The target is the endoribonuclease YbeY.

Target sequence: MNKYSVKLDLFKNKDSRIPSKKHFKNLVQIISNIQKKSIFVSIKCVKKIEMIRLNKLYRNINKETNILAFPFKGPIVNQELKNFVGDLAICYETVIQEAIQGNKSILYHFSHIIIHGILHLIGFDHLNNSSAKKMESLERKILLILD

Starting minibinder: MTKAQLKIAKNHPFYKTLKRRAKALEEAIASGELSPEELKEYKEQYKKLKAILEDPEVLKIFADDEEDDDD

Computed backbone of the complex, before any changes:
């Protein structure tokens, strides 16, 4: 039973290996229920070349990464941004490559990366051992619920 | 980059999402109700988003992007 609403703006490429919108929305709903918080998130799937450019502009790093999080931290005065936590850019090519190289399910690895990104948007971090353990434990819990 | 290509880029849904976020930060900054720490963070977020929104290579990417239409 879903007491908390979720909204997902998903912008994905024409690649059948990218999970469905329904799958991504289910991940957001699971997180929303555990956190007892309504969540609006925007997710953009990008190619490797696009991620390199975004990562340079956003973090001044000249290479791709599997995901880049753009947290939104401000008063929401626009009804269209109600519960908005931020944007995720996910490099689907890198995620798929990592899954193949790690002999993991593509769906599972995508799920893990998206969960990680959403947790960052809502304020989790791994700056020290304690916060890293909390975040990792929550990620595993969410992945078990999804399974 | 032609005027038409620029229009296509700026109508890209993700570009518009980032633009809406930048506007919300701008409004918060102008509100006069932020602590000094919040003001510093919001200005940094705003600066980064504007850099992305104004970057010619990002605009070119959005003009040429192949989106899946069935979601």
């Amino acid at each position: 039973m879903n007491k908390y609403s979720v909204k997902l703006d998903l912008f994905k490429n024409k690649d059948s290996r990218i999970p469905s919108k329904k799958h991504f929305k289910n991940l957001v709903q699971i997180i929303s229920n555990i956190q007892k918080k309504s969540i609006f998130v925007s997710i953009k799937c990008v190619k490797k070349i696009e991620m390199i450019r975004l990562n340079k502009l956003y973090r001044n790093i000249n290479k791709e990464t599997n995901i880049l999080a753009f947290p939104f931290k401000g008063p929401i005065v626009n009804q269209e941004l109600k519960n908005f936590v931020g944007d995720l850019a996910i490099c689907y090519e890198t995620v798929i490559q990592e899954a193949i190289q790690g002999n993991k399910s593509i769906l599972y690895h995508f799920s893990h990366i998206i969960i990680h990104g959403i947790l960052h948007l809502i304020g989790f971090d791994h700056l020290n051992n304690s916060s890293a353990k909390k975040m990792e434990s929550l990620e595993r819990k969410i992945l078990l619920i999804l399974d | 980059m032609t005027k038409a290509q620029l229009k296509i880029a700026k109508n890209h849904p993700f570009y518009k999402t980032l633009k809406r976020r930048a506007k919300a930060l701008e409004e918060a900054i102008a509100s006069g109700e932020l602590s000094p720490e919040e003001l510093k963070e919001y200005k940094e977020q705003y600066k980064k988003l504007k850099a992305i929104l104004e970057d010619p290579e990002v605009l070119k990417i959005f003009a040429d992007d192949e989106e899946d239409d069935d979601d």

All the structures and outcomes here are computed rather than measured, so real binding may differ.

Round 1 tries F14Y in the binder's second helix, where F14 rests against target residues F11, K44 and D87. The mutation is predicted to be neutral, and the starting design remains the parent. Tyrosine keeps the contacts with target F11 and K44 but not D87, which suggests that the ring does the useful work and the hydroxyl adds little.

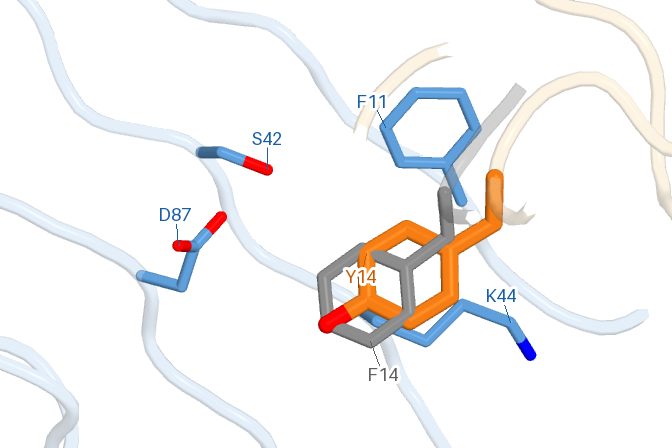
F14Y beside target F11, S42, K44 and D87, with the old side chain in gray, the new one in orange and target residues in blue. The close-ups each come from a single predicted structure, whose polar contacts are dashed; the text follows the consensus of the predictions, so the two can differ.

Round 2 combines A51S, D55L and E57K around the loop between helices 3 and 4. A51 grazes target L57, D55 touches it and forms a salt bridge with target R53, and E57 lies against that same arginine. Computed binding goes down, so the parent stays. The variant cannot be placed reliably on the target, but removing two acids and adding a lysine beside an arginine is plausibly a poor electrostatic match.

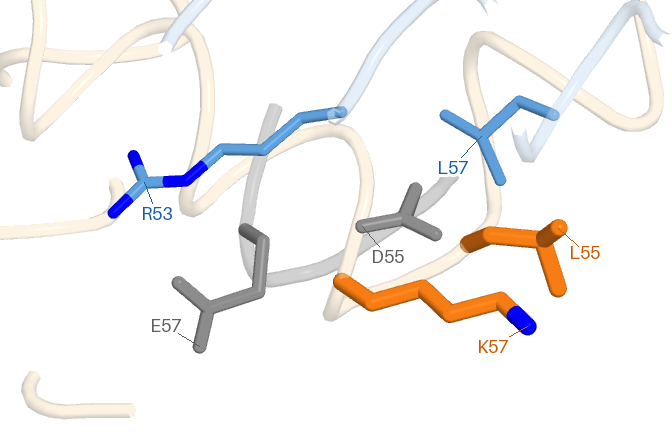
D55L and E57K with target R53 and L57.

In round 3, P13V replaces a helix 2 proline that leans on target F11. It scores below the parent and is dropped. There is no dependable complex to inspect. Proline may suit this spot because it fixes the local backbone while offering its ring to the phenylalanine.

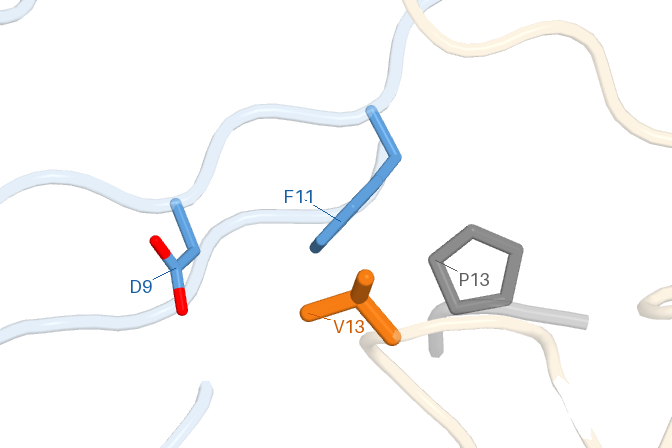
P13V near target D9 and F11.

Round 4 makes L18N and L25F in helix 2, where L18 has only marginal contact with target D87 and L25 sits against target F72. The pair is predicted to weaken binding and is set aside. The binding mode becomes uncertain. A polar asparagine could disturb the binder's own packing, or phenylalanine could crowd target F72, and this round cannot distinguish the two.

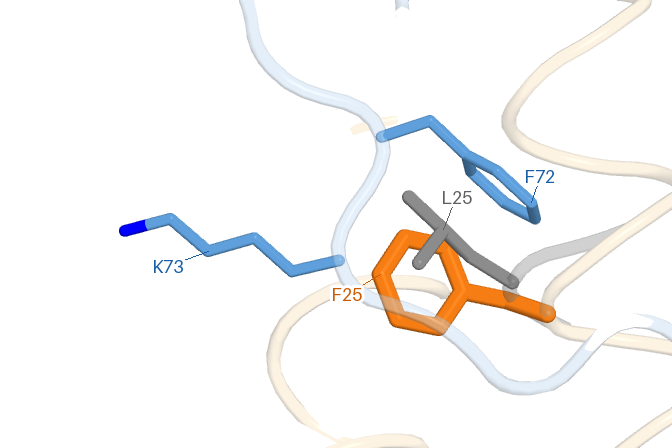
L25F beside target F72 and K73.

Round 5 tests L49V, at a helix 3 position with no consistent target contact. The result is a predicted loss, and leucine stays. The variant has no well-defined placement, and interface contacts don't explain why. One possibility is that the shorter, beta-branched valine supports the helix less well.

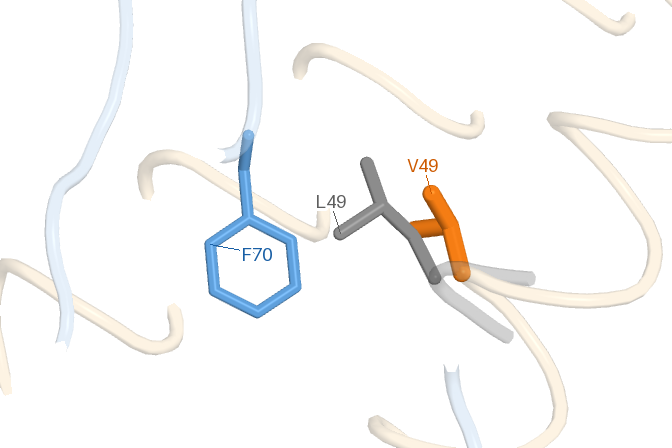
L49V with target F70.

Round 6 pairs T17I with D55S. T17, in helix 2, brushes target F11, S42 and D87, while D55 holds the salt bridge to target R53. This variant scores below the parent and is discarded. Its position on the target is unresolved. As in round 2, losing the aspartate is a reasonable suspect, though neither round changes it alone.

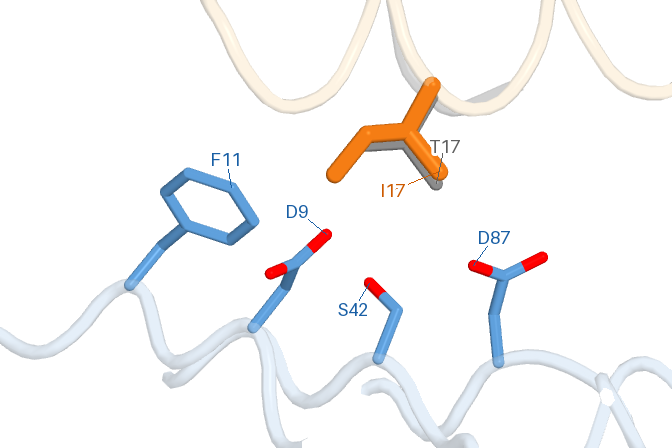
T17I among target D9, F11, S42 and D87.

Round 7 brings R21Y, Q45G and K48I. In helix 2, R21 forms a salt bridge with target D87, hydrogen bonds to the backbone of target F70 and P71, and contacts target F70, F72 and F84. In helix 3, Q45 skims target P71 to K73, and K48 lies along target Y58. The trio is predicted to be deleterious and is not kept. No trustworthy arrangement emerges. Tyrosine cannot replace the arginine's charge, and glycine tends to destabilize helices, so there are several possible causes.

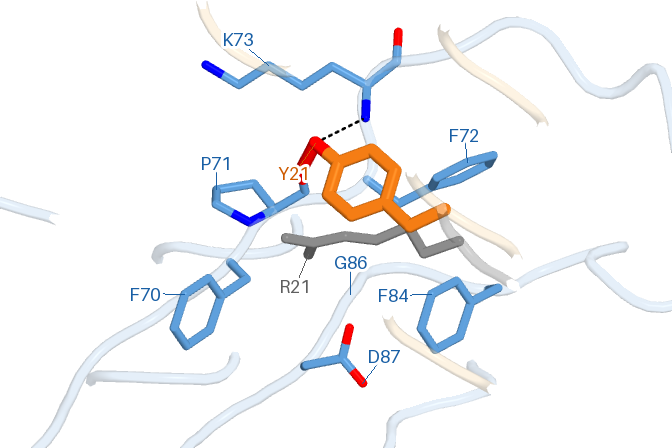
R21Y with target F70, P71, F72, F84 and D87.

Round 8 introduces A24I in helix 2 and V58L in helix 4. A24 touches target F72, and V58 only just reaches target R53 and L57. Computed binding goes up sharply, and this becomes the parent. I24 now meets target N78, E80 and L81, while L58 settles against target E50, R53 and L54. Binder T17, E38 and Y42 also gain contacts with target F11, P75 and F72, respectively, although binder F14 and R21 give some up. The larger hydrophobic side chains probably fill spare room at two separate patches, but their contributions cannot be separated.

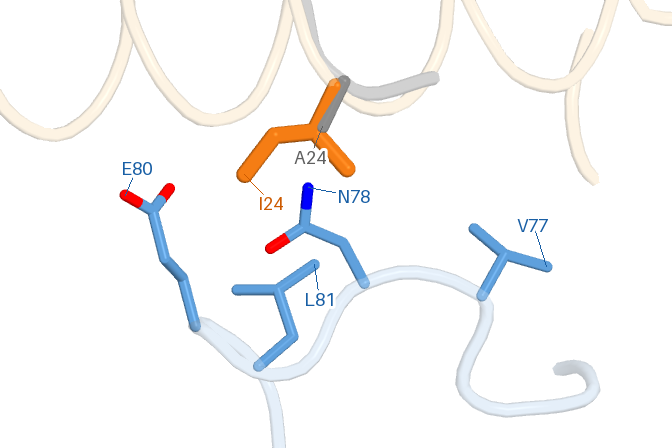
A24I with target V77, N78, E80 and L81, the old binder superimposed on the new pose.

Round 9 tries F14E, replacing the ring that contacts target F11 and K44. It scores far below the parent and is rejected. Glutamate still reaches both residues and even forms a salt bridge with the lysine, but it also sits near the like charge of target E50. The new ion pair apparently cannot make up for that repulsion and the missing aromatic surface.

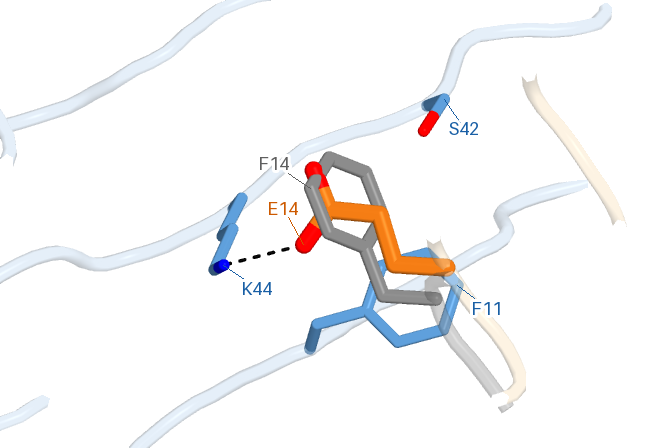
F14E beside target F11, S42 and K44.

Round 10 is E41A, at a helix 3 glutamate lying against target K73. The mutation is predicted to strengthen binding and is carried forward. Alanine touches the same lysine, so the contacts offer no clear explanation. The glutamate's original salt bridge to that lysine is already absent in this parent, and alanine's strong helix preference may be more useful.

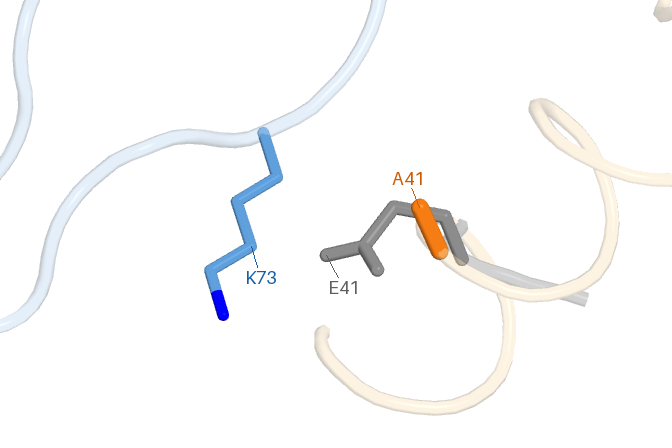
E41A next to target K73.

In round 11, E38Y changes a helix 3 residue that contacts target P75. Computed binding is essentially unchanged, so the parent keeps E38. Tyrosine covers target G74 as well as P75, and binder D70 picks up target S20, but the extra contact seems to be worth little.

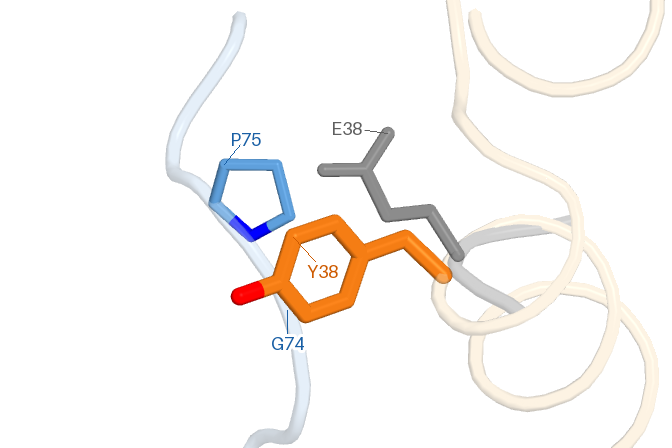
E38Y with target G74 and P75.

Round 12 swaps two loop acids for amides, D55N and E66Q. D55 contacts target L57 and pairs with target R53, whereas E66 scarcely meets target K14. The outcome is a predicted loss, and neither is kept. Q66 gains contact with target F11 and a hydrogen bond to the backbone of target K12, but N55 has no stable contact, and binder D65 loses its salt bridge to target K44. The lost charge pairs probably outweigh the additions.

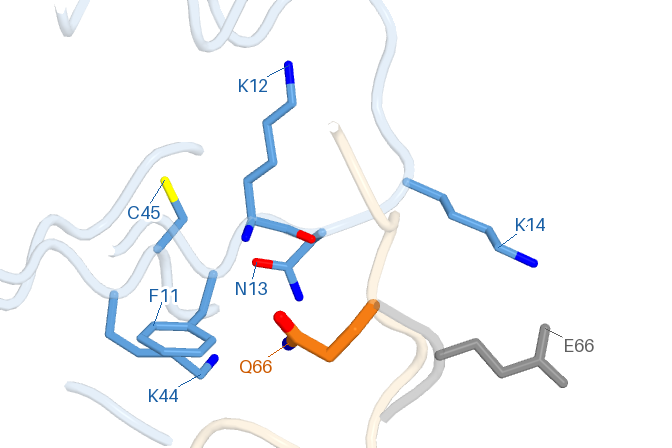
E66Q near target F11, K12, K14 and K44.

Round 13 installs two tryptophans, F14W and F62W. F14 sits against target F11 and K44, and F62, in helix 4, lightly touches target K44 and E50. The variant scores level with the parent, which stays. W14 keeps both contacts and adds target D87, while W62 hydrogen bonds to target E50. Position 14 appears to tolerate a larger aromatic ring, at least in this pairing.

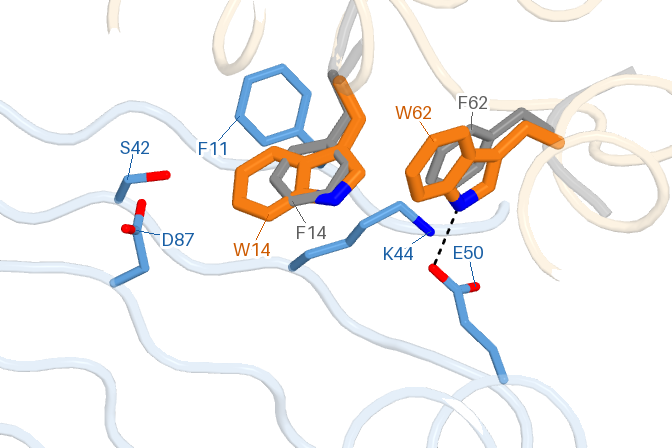
F14W and F62W with target F11, S42, K44, E50 and D87.

Round 14 tests R21L alone. In this parent, the arginine contacts target F84 and forms the salt bridge with target D87. Computed binding drops steeply, so arginine is retained. The binder shifts, putting L21 against target F70 and F72, while binder F14 loses target F11, binder I24 loses target N78, and binder R20 switches from target E80 to D9. The arginine's charge pair likely helps hold helix 2 in register, which hydrophobic contact alone does not seem to do.

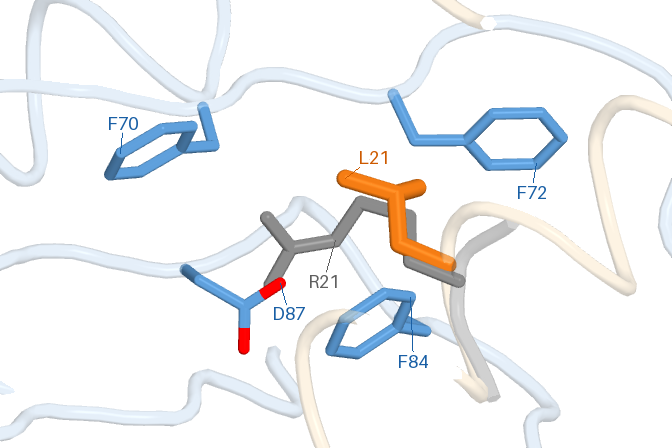
R21L with target F70, F72, F84 and D87, the old binder overlaid on the new pose.

Round 15 combines F14I, A51F and D55K. The old residues supply, in turn, the ring against target F11 and K44, a glancing contact with target L57, and the salt bridge to target R53. A large predicted loss rules the set out. With no reliable complex the cause is open, but the missing ring, the added bulk at 51 and a lysine facing an arginine could all contribute.

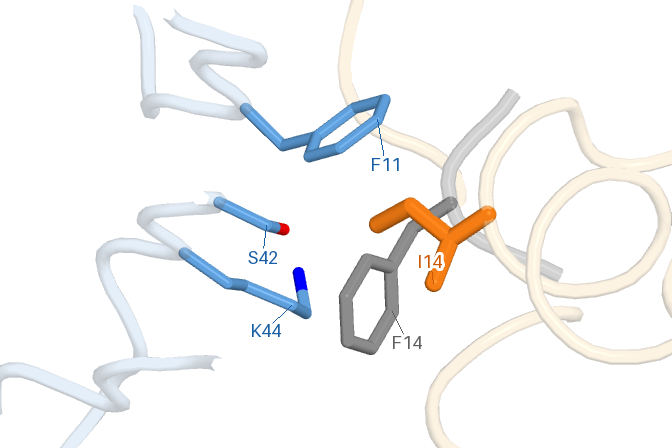
F14I near target F11, S42 and K44.

Round 16 pairs F14I with I24E, altering both the contact with target F11 and K44 and the one with target N78, E80 and L81. The pair is predicted to be strongly deleterious and is dropped. In a shifted pose, I14 meets target K44 and V46, E24 retains only target L81, and binder L25 leaves target F72. An acid may be unwelcome near target E80, and isoleucine may be a poor substitute for a flat ring.

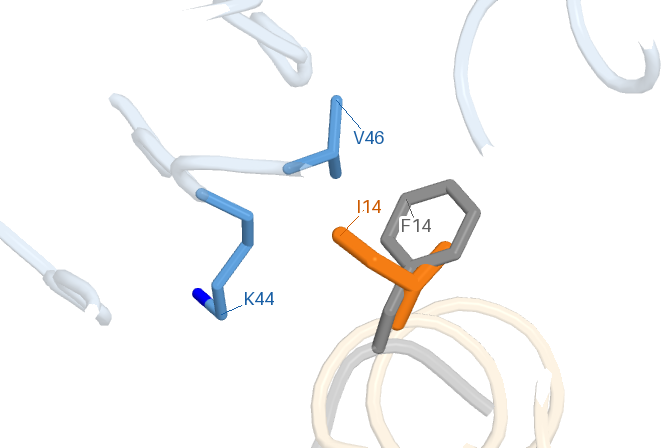
F14I with target K44 and V46, the old binder aligned to the new pose.

Round 17 makes F14Y, L49K and D65E. F14 contacts target F11 and K44, L49 has no lasting partner on the target, and D65, in the binder's acidic tail, pairs with target K44. The combination is predicted to be beneficial and becomes the parent. Y14 keeps the ring's contacts, and E65 keeps the salt bridge, though close to target E50. K49 forms a new salt bridge with target D87, while binder R21 adds a salt bridge to target D9, a hydrogen bond to target S42 and contact with target L81. Since F14Y alone is neutral in round 1, this richer polar network is a likely explanation, but neither L49K nor D65E is tested separately.

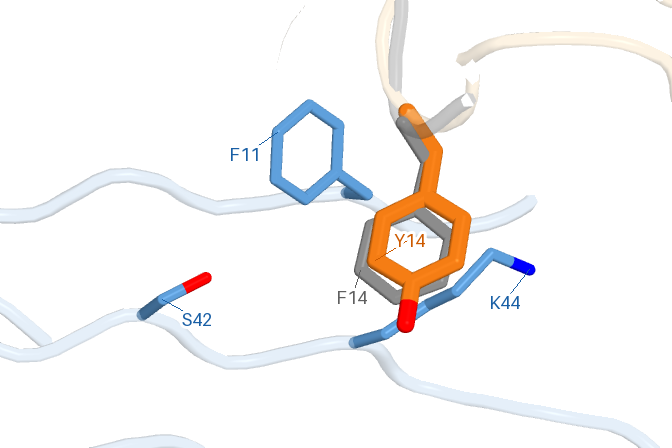
F14Y alongside target F11, S42 and K44.

Round 18 tries Y14T, I52L and D68M. Y14 lies against target F11 and K44, and I52, in helix 3, against target L54 and Y58. In the tail, D68 touches target K14 and holds target K12 through a salt bridge and a backbone hydrogen bond. The variant scores far below the parent and is discarded. Its docking is too uncertain to read. Losing the ring or the tail's charge could be responsible, as could the altered shape at 52.

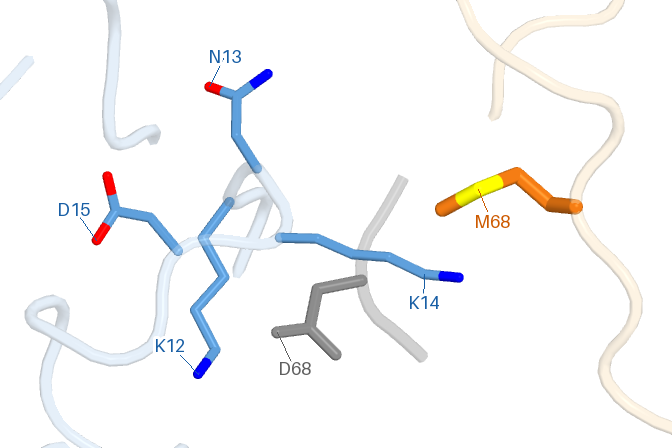
D68M with target K12, N13, K14 and D15, the variant superimposed on the earlier design's pose.

Round 19 makes K48V and L58P. K48 lies along target Y58 and hydrogen bonds to it through its own backbone, and L58 contacts target R53. The pair is predicted to weaken binding greatly and is not kept. The binder moves, with V48 meeting target L57, Y58 and F70, P58 making no persistent contact, and binder R21 losing its salt bridge to target D87. Proline may distort helix 4, though valine could share the blame.

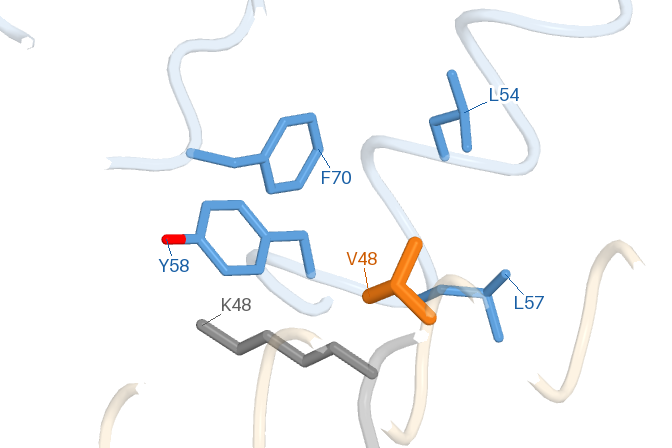
K48V among target L54, L57, Y58 and F70.

The best design overall comes from round 17. It carries F14Y, A24I, E41A, L49K, V58L and D65E, scores far above the starting design, and has a confidently modelled interface.

Final sequence: MTKAQLKIAKNHPYYKTLKRRAKILEEAIASGELSPEELKAYKEQYKKKKAILEDPELLKIFADEEEDDDD

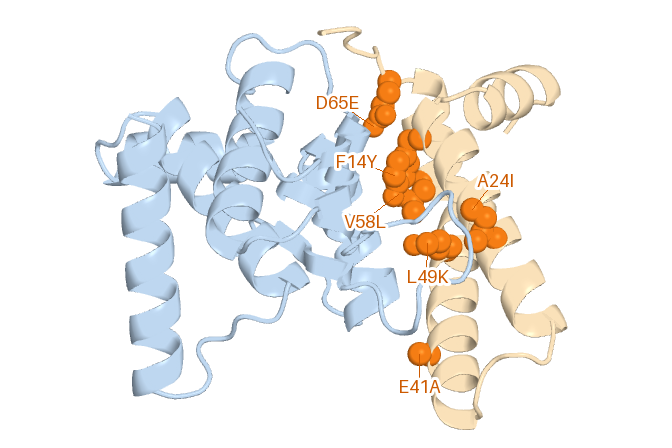
The final complex, with the target in pale blue, the binder in pale orange and side chains that differ from the start as orange spheres.

For a YbeY binder, the predictions favor positive charge facing target D87 and D9. Arginine at binder position 21 has the clearest support, and lysine at 49 is a plausible partner. They also favor an aromatic ring at 14 against target F11 and K44, with proline beside it at 13. Hydrophobic side chains such as isoleucine at 24 and leucine at 58, supported as a pair, suit the target loop around L81 and the target helix around R53. Binder L25 and Y42 cover target F72, binder I52 covers target L54 and Y58, and alanine is enough at 41. Acids at 55, 65 and 68 complement target R53, K44 and K12, although that evidence comes from combined mutations.

The changes to avoid, by these predictions, are an acid or other nonaromatic residue at 14, an uncharged replacement for binder R21, and valine at 13 or 49. Removing the acid at 55 or putting glycine or proline into helices 3 and 4 also looks unfavorable, with less certainty. Extra bulk at 38 or 62 adds contacts but brings no predicted gain in the variants tried.